# Reading a minibinder's interface with a phosphoribohydrolase

The starting design is a 70-residue helical minibinder that sits against a largely loop-built surface of cytokinin riboside 5'-monophosphate phosphoribohydrolase from Phycisphaerae.

Target sequence: MVPPLQRPAITVYCASARGINPDFLAAARIFGEALGESGMNLVYGGGGIGLMGELARSAQKSGAHVTGIITEQFLHLEQGWTGCDEMIVVDSMRERKRQLEDRGAGFAILAGGLGTWEEFFETFVGRVIGRHSKPIGLLNTNGFADPLWELVSHGVDHGFVRSAARELMWMESDPHTLAKRLHTAMTTTVVETHDPKIFLPMHGPQG

Starting binder: SIIEAIEELIEIKKDDKEISEMLKGFLKSVKKKDGENPSEEKVADYSEQLFFFLEDIQGDIAEVLDKHLN

In silico complex, binder last:
Amino acid sequence: MVPPLQRPAITVYCASARGINPDFLAAARIFGEALGESGMNLVYGGGGIGLMGELARSAQKSGAHVTGIITEQFLHLEQGWTGCDEMIVVDSMRERKRQLEDRGAGFAILAGGLGTWEEFFETFVGRVIGRHSKPIGLLNTNGFADPLWELVSHGVDHGFVRSAARELMWMESDPHTLAKRLHTAMTTTVVETHDPKIFLPMHGPQG
Amino acid sequence: SIIEAIEELIEIKKDDKEISEMLKGFLKSVKKKDGENPSEEKVADYSEQLFFFLEDIQGDIAEVLDKHLN
């Protein structure tokens, strides 16, 4: 695979909530800045408020092309950001989720609720079963993602999730560290694409 | 109905101009796209959109939606 000469796009999932701990809003703004400075473009849910709005504005200010994906009706509830470089209006929430997943070369998961977690598990399962090989990172602002990490680990401990699967997701507390790690993974074709040992079956003991 | 649920939400939130204007815009767009009686599939889709909105603002809107749709 030939690496693109253009800025790779990252899909970011997060809430549009407001009136929450300002640390989550600040982390979204800083991550937007970091992804733009790292040479990535943004694909996101199109909203103009809360974490989504902070993320999108800072990413664009830092050089990212910003693509929003949203339904015509949801524009009213999330106050779609008219400053996006591209707004793709789709006919349903199912199509919105599909395009968000398809258009990114990697995924970042910020603080959010059930919709954010739904998209995380969809992308994570897809990586585990080999539907895609895109990098996945969690931004762990104030430990918010710790319970999610622990849930996956719990599944490993009880034999429901292979231990190798946990290596297919990352968690970082620092937005700049996460953005840099994701960009490196999205632009590095040899190490990530050609290390099949990560996915080799856990064969029984040799002795 | 989903239309009636949105109309009640607007009334409940009439003193919050920002929220009520969001809901009014949503309602107009729903009616323009699907009329007064959206299909079951569209009702489910619009309900999902409203539930995410309710999650973001937390409070009595979730109770109204449950009353009209469940």

The binder's helix 2 lies along target Q73 and L77, helix 3 covers target F74 and M93, and the following loop reaches target S16 and A17. Every structure and verdict here comes from prediction, with no affinity measured. Each mutant is a binder built from, and compared with, the incumbent, the best design so far.

## G25H + F53Y

Q: How does G25H + F53Y affect recognition of the target?

A: Predicted recognition improves greatly, and this mutant becomes the incumbent. In helix 2, H25 packs against target H76 and L77, where glycine only grazed H76. In helix 3, F53 lay against target L77; Y53 meets target I70, F74 and R96, hydrogen-bonding to R96 and the G45 backbone. Its hydroxyl plausibly suits this partly polar pocket, but the pose also shifts, and neither edit can claim sole credit.

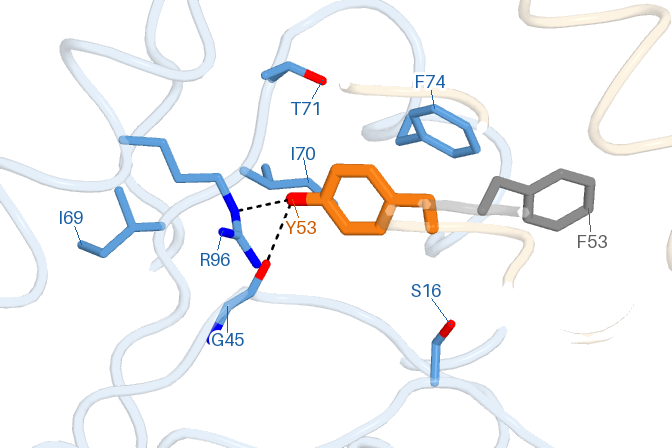
F53Y near target G45, I70, F74 and R96, with the old binder laid onto the new pose (old side chain gray, new orange, target residues blue). The close-ups each come from a single predicted structure, whose polar contacts are dashed; the discussion ignores those that don't recur across predictions.

## D16S + E55I

Q: Is D16S + E55I tolerated without loss of affinity?

A: No, predicted affinity falls sharply. Both positions lie in binder loops. Serine gives up D16's salt bridge to target R18. Isoleucine touches target A17 but loses E55's hydrogen bonds to target S16 and A17, suggesting that greasy contact cannot replace polar pairing here.

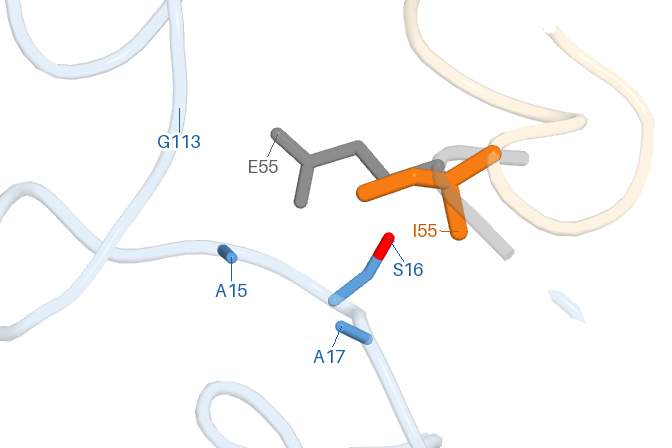
E55I beside target A15, S16 and A17.

## E18T + I61L

Q: True or false: relative to the incumbent, E18T + I61L would favor binding.

A: True, in the prediction, and both edits carry forward. In helix 2, E18 had a salt bridge to target R18 and packed against target I49; threonine only brushes them. Position 61, in helix 4, has no stable target contact either way. The contacts do not explain the gain.

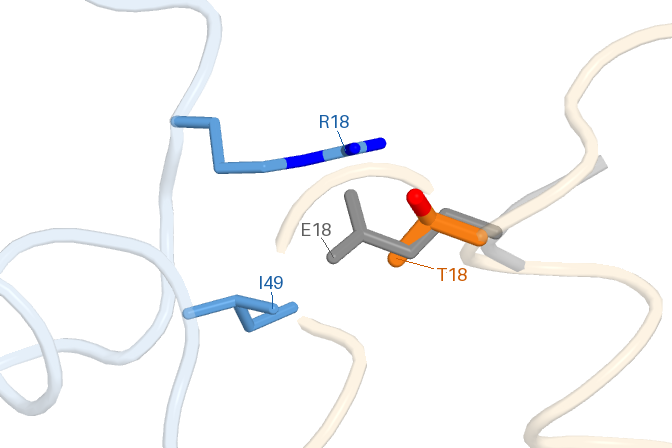
E18T with target R18 and I49.

## E21Q + D56H

Q: How does E21Q + D56H affect the thermodynamic favorability of binding?

A: Computed favorability drops steeply. Position 21, in helix 2, makes no lasting contact before or after. The loop residue D56 formed a salt bridge with target R18 and hydrogen-bonded to the R18 and G19 backbone, whereas histidine hardly reaches R18. Losing that carboxylate is the likelier cause.

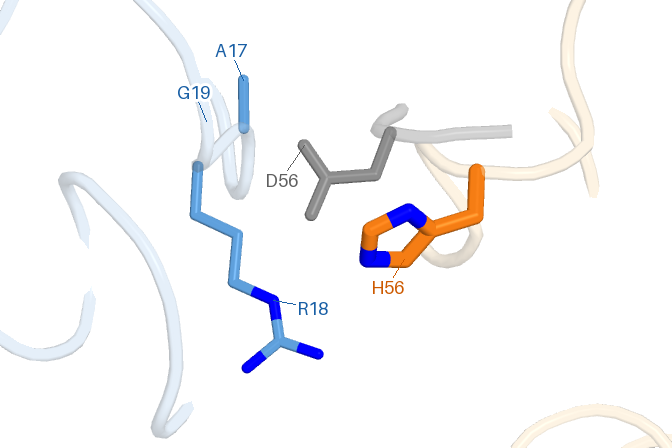
D56H next to target A17, R18 and G19.

## T18S + I19L + E48R

Q: What does T18S + I19L + E48R do to recognition?

A: Predicted recognition suffers badly, and no reliable pose emerges. In the incumbent's helix 2, T18 skims the target and I19 packs against target R18. In helix 3, E48 pairs with target K97. Arginine could repel that lysine, though the three edits cannot be separated.

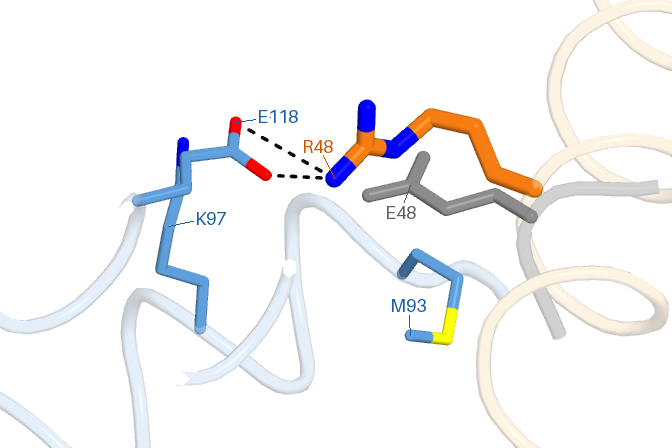
E48R with target M93, K97 and E118.

## Y46R + E48K + D56E

Q: Does affinity survive Y46R + E48K + D56E?

A: No, the model predicts a large loss and cannot place the binder confidently. Helix 3 gives up the Y46 ring that rested on target Q73, and reverses the charge facing target K97. D56E keeps its charge, but the longer side chain may misalign with target R18 and G19.

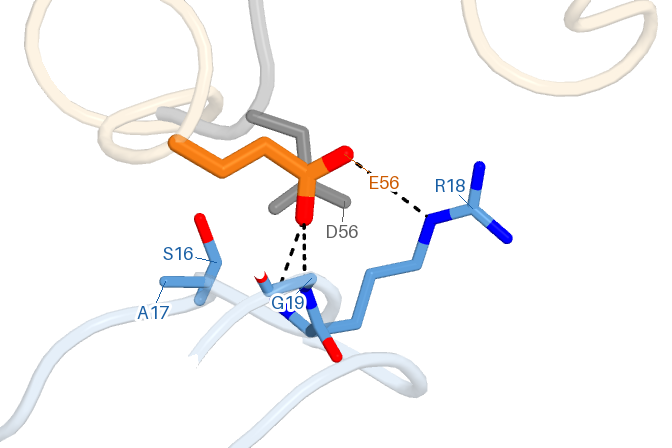
D56E beside target S16, A17, R18 and G19.

## L54M + E55K

Q: True or false: L54M + E55K would favor binding over the incumbent.

A: False; it is predicted to disfavor binding strongly, leaving the pose uncertain. In the loop after helix 3, L54 packed against target F74 while E55 lay along target A15 to A17. Lysine may fit poorly against backbone NH groups, although methionine could share the blame.

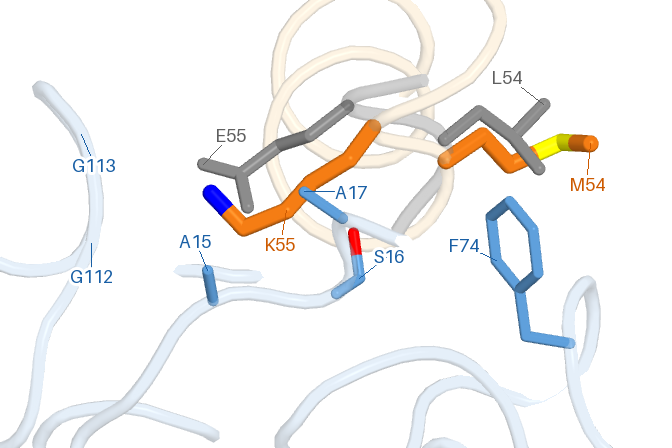
E55K and L54M near target S16, A17 and F74, with the mutant laid onto the earlier design's pose.

## Q49G + L54F

Q: Which way does Q49G + L54F move the favorability of binding?

A: It goes up in the model, giving a new incumbent. Glycine in helix 3 surrenders Q49's hydrogen bonds to target T71 and Q73, while F54 keeps leucine's contact with target F74. Binder L50 now reaches target F74, Y53 reaches target M93, and H25 bonds to the target E72 backbone. Removing bulk may allow closer seating, or the new ring may pack better.

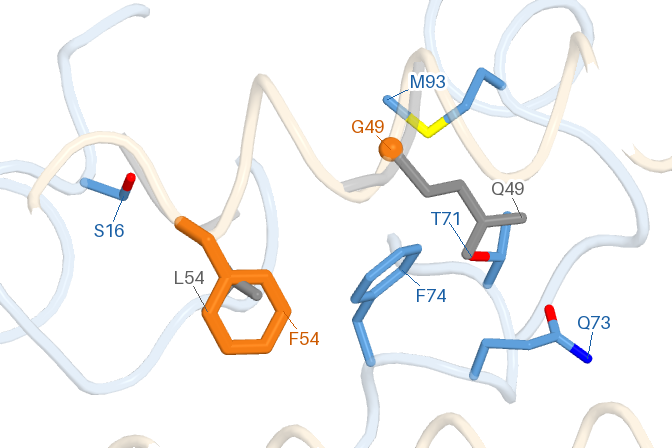
Q49G and L54F with target T71, Q73, F74 and M93.

## H25L + S29L

Q: How well does the H25L + S29L mutant recognize the target?

A: Far less well, according to the prediction. In helix 2, H25 hydrogen-bonded to the backbone of target E72 and L75, and S29 to target Q73. The leucines touch target L77 and Q73, respectively, but their side chains cannot hydrogen-bond. This stretch appears to need polar partners.

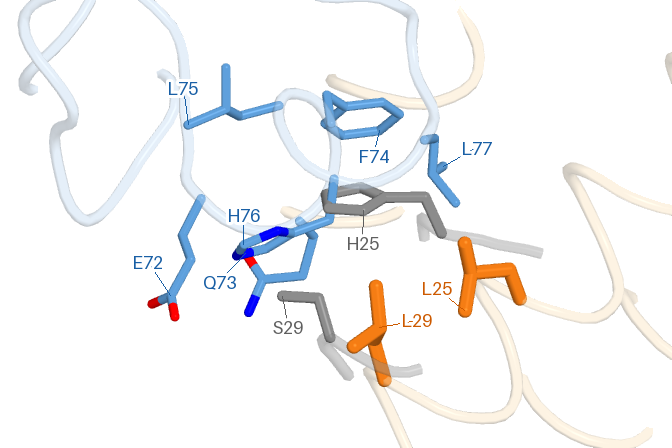
H25L and S29L along target E72 to L77.

## E21K + K33N

Q: Is E21K + K33N tolerated without loss of affinity?

A: Yes, predicted affinity is about unchanged, so the incumbent stays. Position 21 remains peripheral, grazing target E78 instead of H76. Further along helix 2, K33N trades a salt bridge with target D91 for a hydrogen bond to target E72, possibly an even exchange.

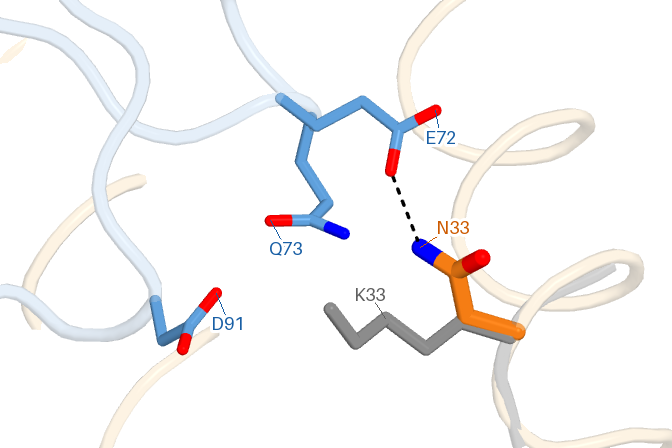
K33N with target E72, Q73 and D91.

## K33N + S47T + F52N

Q: True or false: K33N + S47T + F52N would favor binding.

A: True, as modelled, and all three edits are kept. N33 again bonds to target E72, and position 47 in helix 3 has no steady contact. F52 packed against target M52, M93, R96, G115 and E119; asparagine retains M93 and hydrogen-bonds to R96. A small amide may suit these charged surroundings, though that edit is not tested alone.

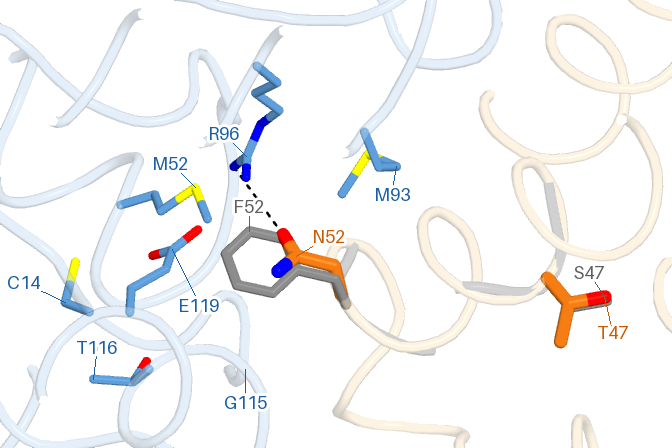
F52N and S47T, shown with target M52, M93, R96 and E119.

## G49A + D56F

Q: What happens to the favorability of binding with G49A + D56F?

A: The prediction has it falling sharply, with no dependable pose. Alanine adds a methyl where G49 skimmed target F74 and M93. Phenylalanine removes the loop carboxylate paired with target R18. Crowding, lost charge pairing or both could be responsible.

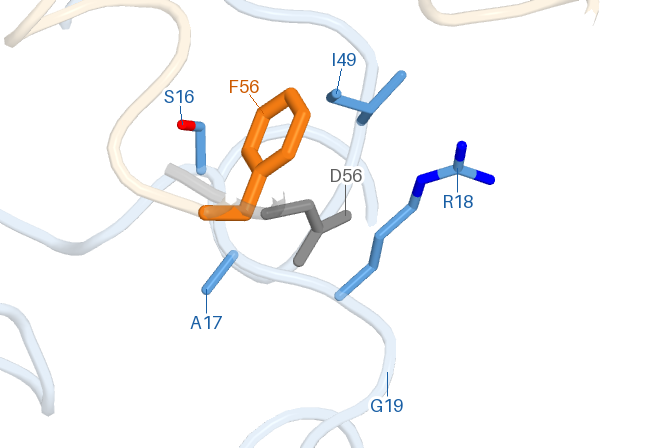
D56F near target A17, R18, G19 and I49.

## Y46W + F54Y + E55R

Q: How does recognition respond to Y46W + F54Y + E55R?

A: Predicted recognition is much worse, and the placement is unresolved. The rings that met target Q73 and F74 both grow, and arginine replaces the glutamate bonded to target S16 and A17. Isoleucine, lysine and arginine at binder position 55 all accompany large losses, hinting that its carboxylate matters.

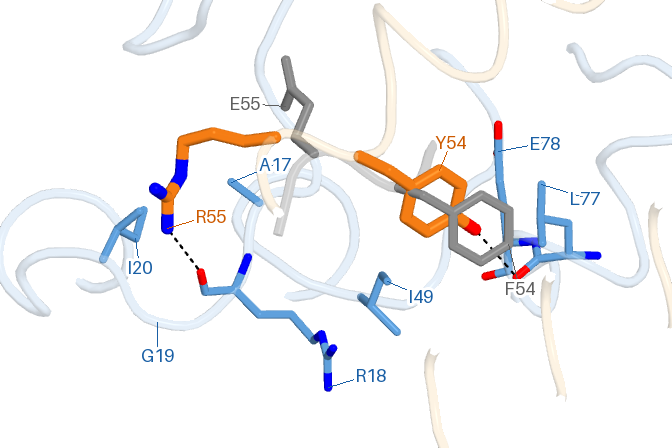
E55R and F54Y with target A17, R18, L77 and E78.

## H25G + Y53Q

Q: Can the binder take H25G + Y53Q and keep its affinity?

A: No, much of the predicted affinity is lost. Glycine drops H25's bonds to the target E72 and L75 backbone. Q53 still touches target F74 and bonds to target S16 through its backbone, but loses tyrosine's other packing and its bonds to target G45 and R96. Polarity without the ring's reach seems insufficient, though both edits may contribute.

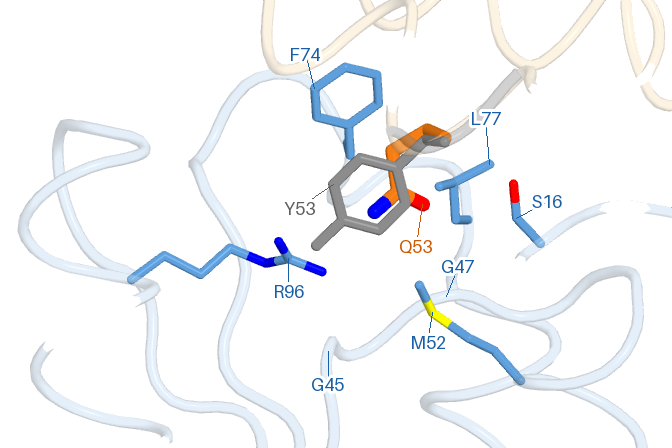
Y53Q among target G45, M52, F74 and R96.

## F26L + E48M

Q: True or false: F26L + E48M would favor binding over the incumbent.

A: False; binding is expected to weaken greatly. L26 in helix 2 still meets target Q73 and F74, but neighboring binder H25 loses its hydrogen bonds to the target backbone. M48 keeps the contact with target M93 and forfeits the salt bridge to target K97. Escaping the like charge of target E118 apparently does not offset these losses.

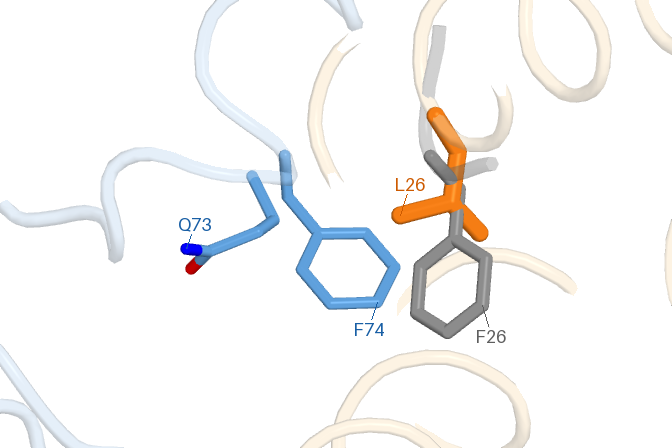
F26L against target Q73 and F74.

## What the target wants from a binder

The best design carries E18T + G25H + K33N + S47T + Q49G + F52N + F53Y + L54F + I61L. Its modelled interface is confident, and its predicted binding is far better than the starting design's.

Final binder: SIIEAIEELIEIKKDDKTISEMLKHFLKSVKKNDGENPSEEKVADYTEGLFNYFEDIQGDLAEVLDKHLN

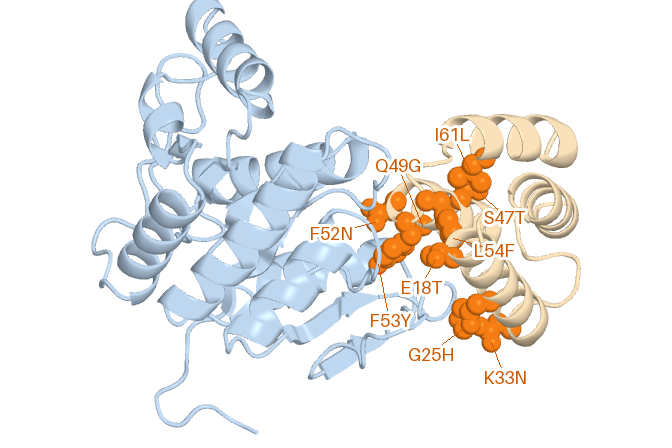
The final complex, with the target pale blue, the binder pale orange and side chains that differ from the start as orange spheres.

The predictions favor a tyrosine at binder position 53, packing among target I70, F74 and M93 while hydrogen-bonding to G45 and R96. Around it, they favor binder F26, L50 and F54 against target F74, with glycine at 49 and a small polar residue at 52. Binder H25 and S29 supply hydrogen bonds along target E72 to L75.

They also favor acidic binder side chains: D16 and D56 for target R18, E55 for the target S16 and A17 backbone, and E48 for target K97. Avoid basic or hydrophobic replacements for these acids, and avoid stripping hydrogen-bonding groups from binder positions 25, 29 and 53. Because the edits come in groups, each single-position preference remains an inference.